Side-chain swaps in a minibinder against mitochondrial inner membrane protease subunit 2

The target, from commelinids: MRTGNSLWLLTKKALTGALIGVTISDRYVTLSPVRGSSMHPTFTGSSTSFPGSLKGDVVLVERFCLQKYKFSHGDVIIFRSPTNQKQMFVKRLIALPGDWIQVPESSEILQIQEGHCWVEGDNPASSLDSRSFGPIPLGLVQGRVTHVIWPPQRIGQVERKMPTGRISPY

The starting minibinder, 79 residues long: SNSTEEFIKKVLISIKNAESEEMRKMQLDFLRKLLEKLKEKMSKKEFKKFMKKIKKAAKKIFKNASPEVKEEVEEVLKV

Predicted starting complex, target first:
Amino acid sequence: MRTGNSLWLLTKKALTGALIGVTISDRYVTLSPVRGSSMHPTFTGSSTSFPGSLKGDVVLVERFCLQKYKFSHGDVIIFRSPTNQKQMFVKRLIALPGDWIQVPESSEILQIQEGHCWVEGDNPASSLDSRSFGPIPLGLVQGRVTHVIWPPQRIGQVERKMPTGRISPY
Amino acid sequence: SNSTEEFIKKVLISIKNAESEEMRKMQLDFLRKLLEKLKEKMSKKEFKKFMKKIKKAAKKIFKNASPEVKEEVEEVLKV
Repeated sequence: MRTGNSLWLLTKKALTGALIGVTISDRYVTLSPVRGSSMHPTFTGSSTSFPGSLKGDVVLVERFCLQKYKFSHGDVIIFRSPTNQKQMFVKRLIALPGDWIQVPESSEILQIQEGHCWVEGDNPASSLDSRSFGPIPLGLVQGRVTHVIWPPQRIGQVERKMPTGRISPY
Repeated sequence: SNSTEEFIKKVLISIKNAESEEMRKMQLDFLRKLLEKLKEKMSKKEFKKFMKKIKKAAKKIFKNASPEVKEEVEEVLKV
């Protein structure tokens, strides 16, 4: 009778597959709550530390983009703060290496250096971003936001777009 | 070196496909500022050679554009 061995083998394969699936999903896809208002109105973030986190959007983050740094202009990315590595920011990717950009509050034009990108929040009134700290290293990027998955009223894809008035040869 | 040329060609295509006159004017203003910056960074000889390439590309990109758009682009390229 091979039934008992077949069930055991099937059980071992299912358990192994589940472990591999969990491991892969942790490395390649994750969920993140949105905090702050820097991406308003694209996201609704919590206005307070802990109680407000239950009211903010929850987003789906894919990490496949990190394999070859395949980013597109207008992507929404999550990255470590260049001034405080314990803090994570969500901003829109505006410029990639080799691009020329105009600094918004200046007449200065600069070229984005290799290994760097320029990021801006959708809500300039409340966004700490490259307008303050300059281009960021791509190595700080932790993933790309693809969807809002919570609350149910805001479920949907995050649009790849550029702010009005930005040059977008994209 | 060629990356800036390719970037400017993409800016020109974006100007051609602009959704509104306001957007087109903003993109033209950006292009003018970029060319002025490049003029400062390049030698006179390098800039003239570079601009010759850009003007050729603009003629192709805007071949079927309205006379108004062609004139606006040509004016910006007179840096």

The site combines strand residues of the target, including Asp99, Trp100 and Ile109, with a loop carrying Ile167 to Tyr170. The starting binder meets it with two helices, the first presenting Thr4, Phe7, Lys10 and Val11, the second Met26, Gln27, Phe30, Lys33, Leu34 and Leu38. Nothing here is measured: all structures and outcomes are computed predictions. Every swap is in the binder, and residues numbered above 79 belong to the target.

1. Is F7M/M26S/K37F worth making? Probably not; binding is predicted to fall sharply. Phe7 lies against Asp99, Trp100 and Pro169, Met26 meets Gly165, and Lys37 grazes Trp100 and Ile109. The mutant cannot be placed reliably on the target. Losing the ring between strand and loop may matter, but the swaps cannot be judged separately.

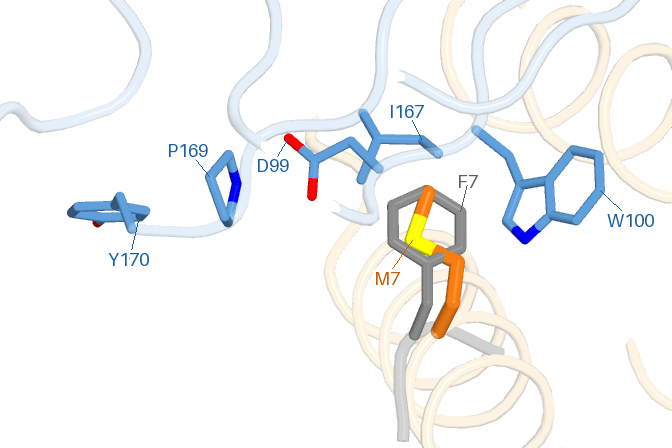
F7M near target Trp100 and Pro169, with the old side chain gray, the new one orange and target residues blue. Dashes in these pictures mark polar contacts in a single prediction; the text counts only contacts that most of the models share.

2. What's the verdict on F7R/K33S? Unfavourable, with much weaker predicted binding and no dependable docking. Arginine puts a charge where Phe7 covers a largely nonpolar patch, and serine is probably too short to replace Lys33 against Ile109.

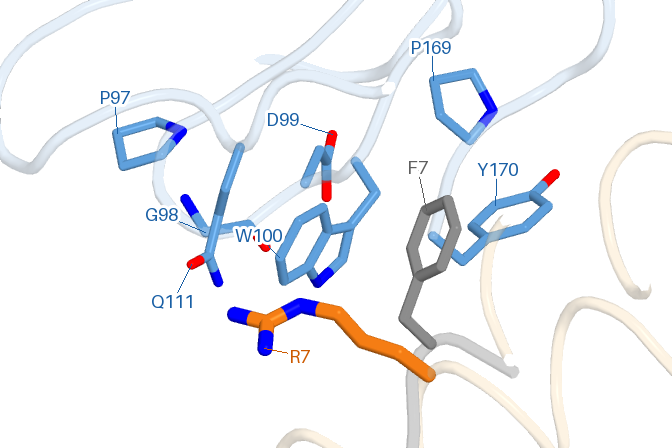
F7R beside target Asp99, Trp100 and Pro169.

3. Where does S14L/E36K land relative to the starting design? About on par in predicted binding, so it is not kept. Ser14 skims Ser168 and Pro169; leucine adds Ile167 but touches the loop just as lightly. Met26 also picks up Ile167, while position 36 makes no lasting contact with either charge.

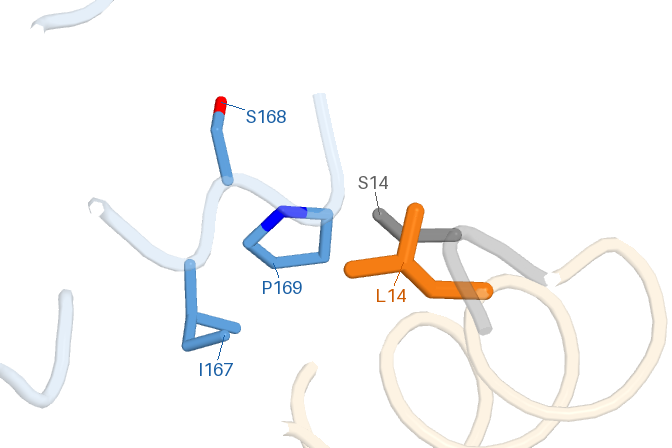
S14L facing target Ile167, Ser168 and Pro169.

4. Does M23S/Q27I/F30I weaken or strengthen the association? It is predicted to weaken it. Met23 only brushes the target and Gln27 leans on Ile167, but Phe30 spans Trp100, Ile101, Gln102, Ile109 and Ile167. Isoleucine probably cannot cover as much as that ring, although the mutant's placement is uncertain.

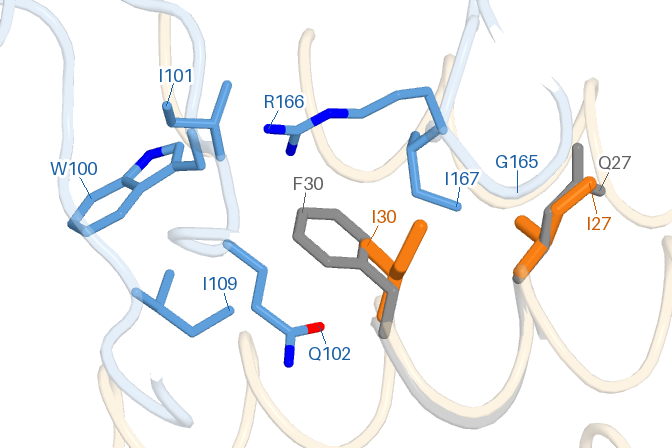
F30I and Q27I, overlaid on the earlier pose, near target Trp100, Ile109 and Ile167.

5. In which direction does K10H/L34F/K41M push binding? Steeply downward in the prediction, which finds no convincing complex. Beforehand, Lys10 rests on Pro169, Leu34 sits on Trp100, and Lys41 just reaches that tryptophan. Histidine may lack lysine's reach, or phenylalanine may crowd Trp100.

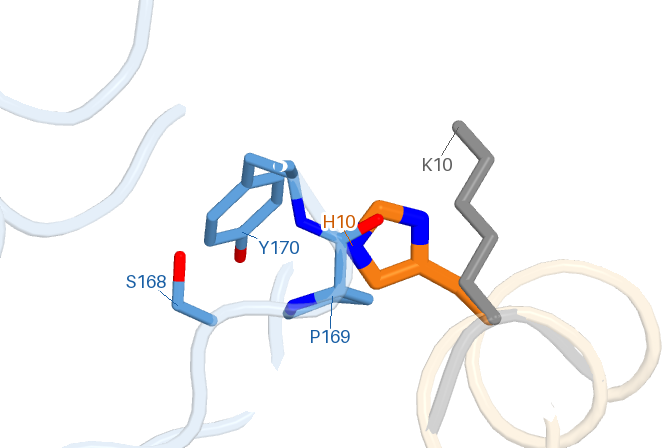
K10H, overlaid on the earlier pose, beside target Pro169 and Tyr170.

6. Is F7Y/Q27R worth it? Not for binding; little change is expected, and the starting design stays. Tyr7 keeps the old ring's contacts, adds Tyr170 and hydrogen-bonds to the Trp100 backbone. However, Arg27 gives up glutamine's contact with Ile167, and Thr4 loses its packing and hydrogen bond with Trp100. Gains and losses may cancel.

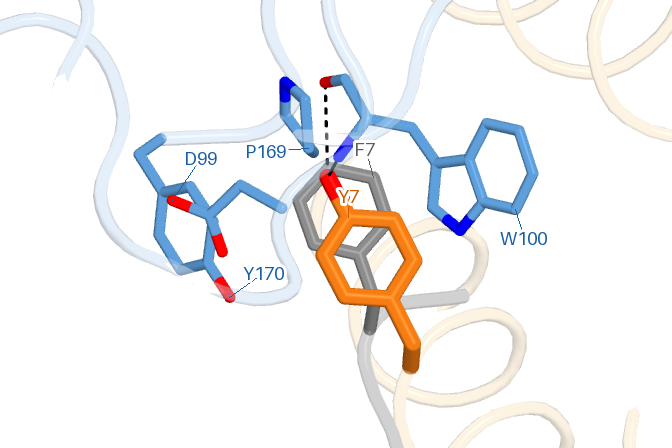
F7Y among target Asp99, Trp100, Pro169 and Tyr170.

7. What's the verdict on K10R/K41Q? Favourable: predicted binding improves, making this the best design so far. Arg10 retains lysine's contact with Pro169 and extends to Tyr170, while Lys37 gains a hydrogen bond to the Ile109 backbone. Gln41, like the lysine before it, hardly meets Trp100. Arginine's broad, flat end suits aromatic neighbours, making it the likelier contributor, though neither swap is tried alone.

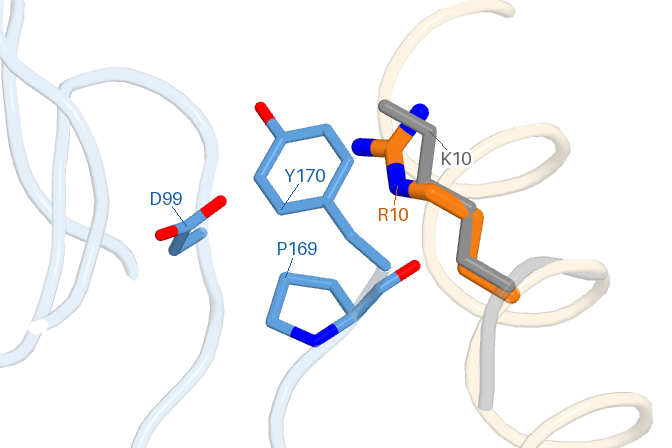
K10R near target Asp99, Pro169 and Tyr170.

8. Where does S3A/Q27V/L34I land relative to the best design so far? Below it, with weaker binding expected. Position 3 loses a faint touch on Gln111, Val27 scarcely reaches Ile167, and Ile34 keeps Trp100 but drops Ile109. Thr4 also leaves Trp100, and Met26 leaves Gly165. New contacts from Phe7 to Tyr170 and Val11 to Pro169 apparently do not compensate.

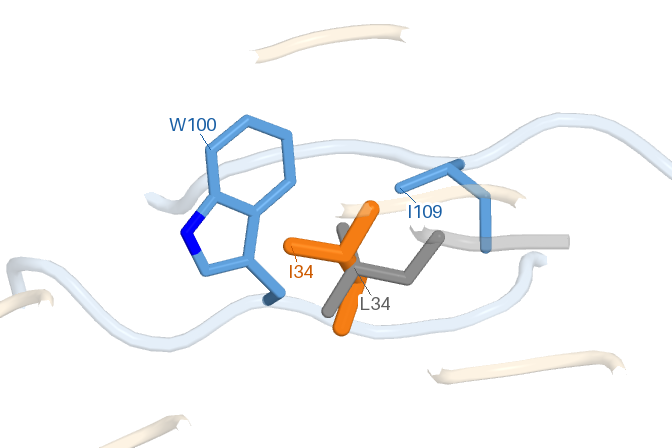
L34I beside target Trp100 and Ile109.

9. Does F7Y/S14M/L34I weaken or strengthen the association? It is predicted to strengthen it greatly, and these swaps join K10R/K41Q in the best design so far. Tyr7 again adds Tyr170 and the hydrogen bond to the Trp100 backbone. Met14 settles against Ile167, Ser168 and Pro169, a loop that serine only skims, and Ile34 holds both Trp100 and Ile109. Elsewhere, Val11 gains Pro169 and Lys33 hydrogen-bonds to the Ser107 backbone, while Thr4 releases Trp100 and Met26 releases Gly165. Earlier mutants containing F7Y or L34I bring no gain, so the difference may lie in the combination, or in flexible methionine fitting the loop more closely than serine or branched leucine.

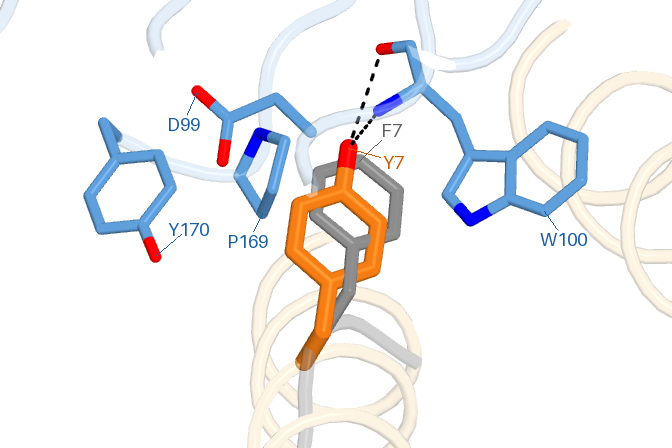
F7Y with target Asp99, Trp100, Pro169 and Tyr170.

10. In which direction does R10V/L38M push binding? Far downward, as modelled, leaving no trustworthy bound arrangement. Arg10 lies along Pro169 and Tyr170, which short valine probably cannot match. Methionine may also fit Trp100 less well than Leu38 does.

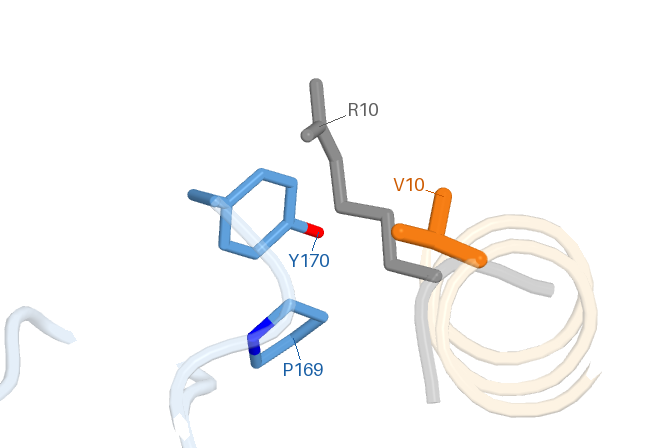
R10V facing target Pro169 and Tyr170.

11. Is F30G/K37I worth making? Probably not; a large loss of binding is predicted. Glycine removes the whole side chain linking the target's strands to Ile167 and tends to destabilise helices, while isoleucine shortens the reach of position 37 toward Trp100 and Ile109. Either could explain why the mutant finds no clear position.

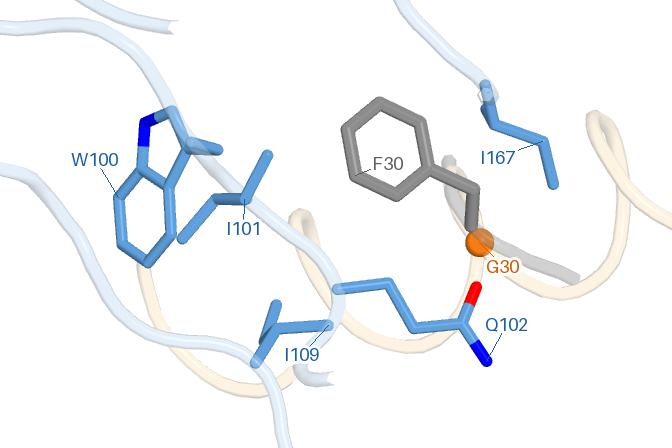
F30G, overlaid on the earlier pose, among target Trp100, Ile109 and Ile167.

12. What's the verdict on Y7L/I34M/K37G? Strongly unfavourable for predicted binding, with the new contacts unresolved. All three original residues touch Trp100. Leucine cannot supply tyrosine's hydrogen bond, methionine reshapes position 34 and glycine strips position 37, so the fit around that tryptophan plausibly suffers from several sides.

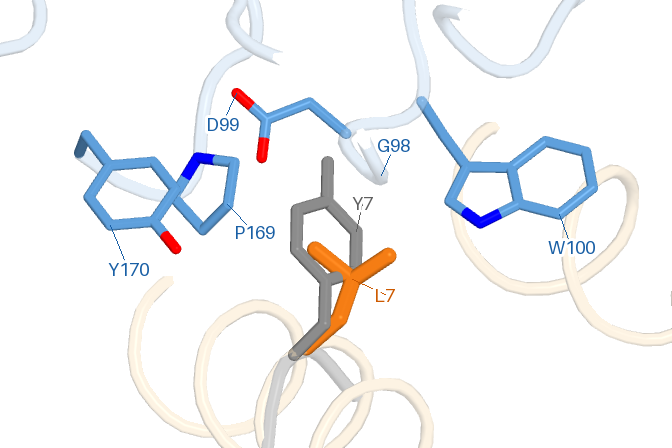
Y7L, overlaid on the earlier pose, near target Trp100, Pro169 and Tyr170.

13. Where does M14Y/K37Y land relative to the best design so far? Far below it in computed binding. Met14 follows the target loop and Lys37 lies across Trp100 and Ile109. Rigid rings may be too bulky to replace these flexible chains, though there is no reliable structure to show a clash.

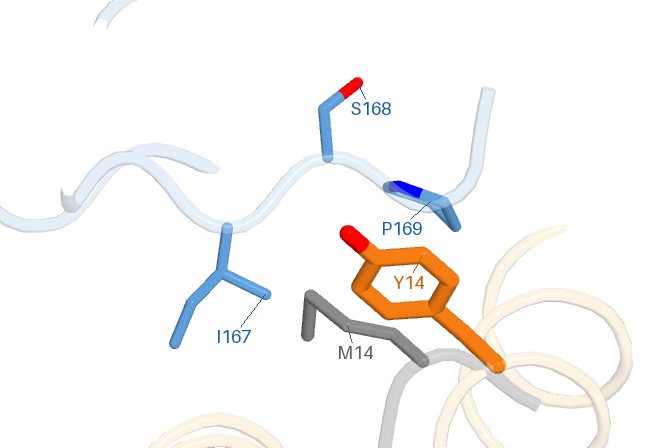
M14Y beside target Ile167, Ser168 and Pro169.

14. Does Y7F/R10F/K37I weaken or strengthen the association? It is expected to weaken it severely, and the docking becomes uncertain. The swaps remove Tyr7's hydrogen-bonding hydroxyl, replace the arginine along Pro169 and Tyr170, and put a branched side chain where Lys37 meets the strands. Any of these could contribute.

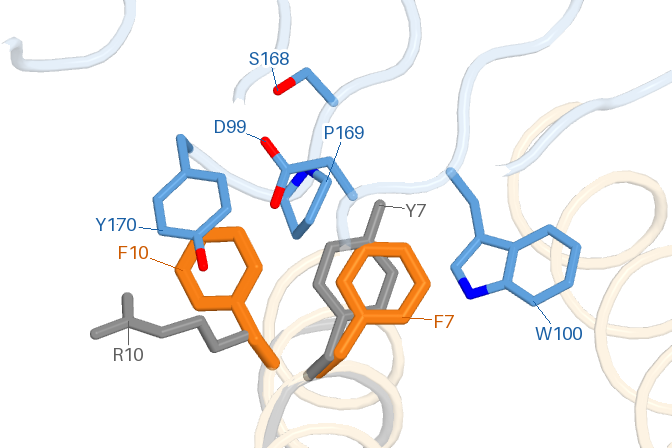
Y7F and R10F, overlaid on the earlier pose, near target Trp100, Pro169 and Tyr170.

15. In which direction does Y7F/R10F alone push binding? Sharply downward again, by prediction. No credible complex forms even with Lys37 retained, so this pair is enough for the loss. Since earlier designs tolerate Phe7, suspicion falls on losing the long, positive side chain beside Pro169, although the missing bond to Trp100 may also count.

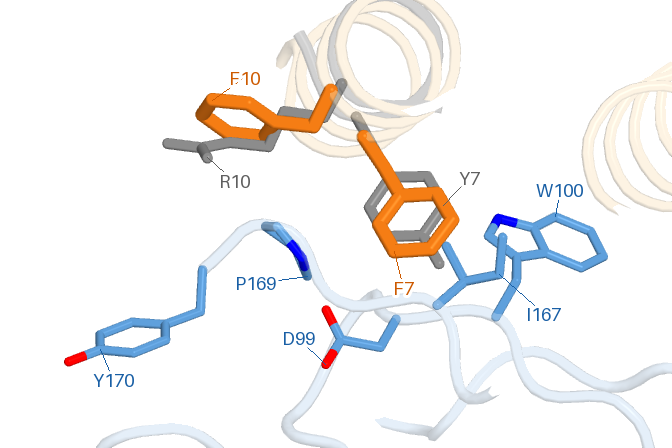
Y7F and R10F beside target Asp99, Trp100, Pro169 and Tyr170.

16. Is M26I/K33E/I34N worth it? Probably not; predicted binding drops steeply, without a well-defined complex. Met26 touches Ile167, Lys33 rests on Ile109 and bonds to the Ser107 backbone, and Ile34 covers Trp100 and Ile109. Glutamate cannot donate that hydrogen bond and asparagine is polar for such a greasy patch, so both are plausible causes.

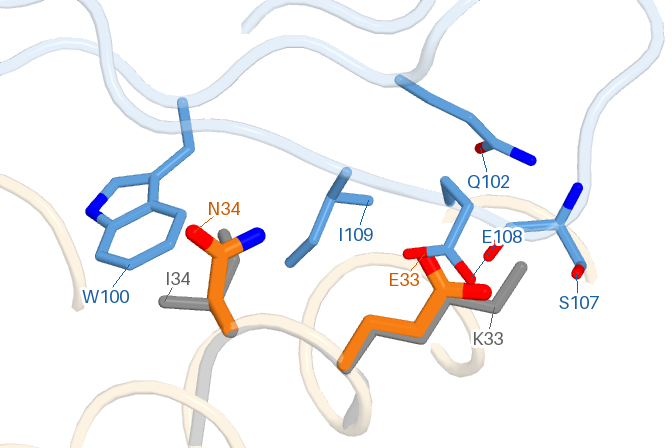
K33E and I34N, overlaid on the earlier pose, near target Trp100, Ser107 and Ile109.

The best design overall is mutant 9, which carries F7Y/K10R/S14M/L34I/K41Q and has a confidently modelled interface, with much stronger predicted binding than the start.

Its sequence: SNSTEEYIKRVLIMIKNAESEEMRKMQLDFLRKILEKLKEQMSKKEFKKFMKKIKKAAKKIFKNASPEVKEEVEEVLKV

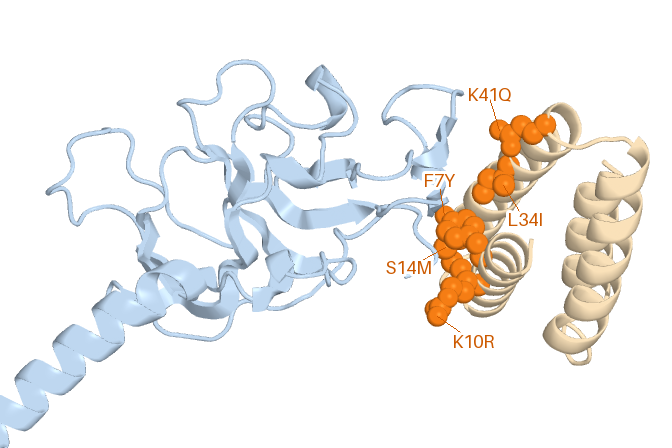
The final complex, with the target pale blue, the binder pale orange and side chains that differ from the start as orange spheres.

The predictions favour a binder that covers both the strand surface around Trp100 and Ile109 and the loop from Ile167 to Tyr170. On the first helix, that means an aromatic ring at position 7 to bridge the two, with tyrosine offering a backbone hydrogen bond. It also means a long, positive side chain at 10, preferably arginine, and flexible, nonpolar methionine at 14, with Val11 supporting them at Pro169.

On the second helix, they favour the broad ring of Phe30 at the centre, Met26 against Ile167, and branched aliphatic residues at 34 and 38 against Trp100. Lysines at 33 and 37 lay their long chains on Ile109, with Lys33 also bonding to the target backbone.

They disfavour mutants that remove the ring at 7 or 30, lose the long, positive chains at 10, 33 or 37, make 34 polar, or bring rings to 14, 34 or 37. Because every swap is made alongside others, these preferences for individual positions remain inferences.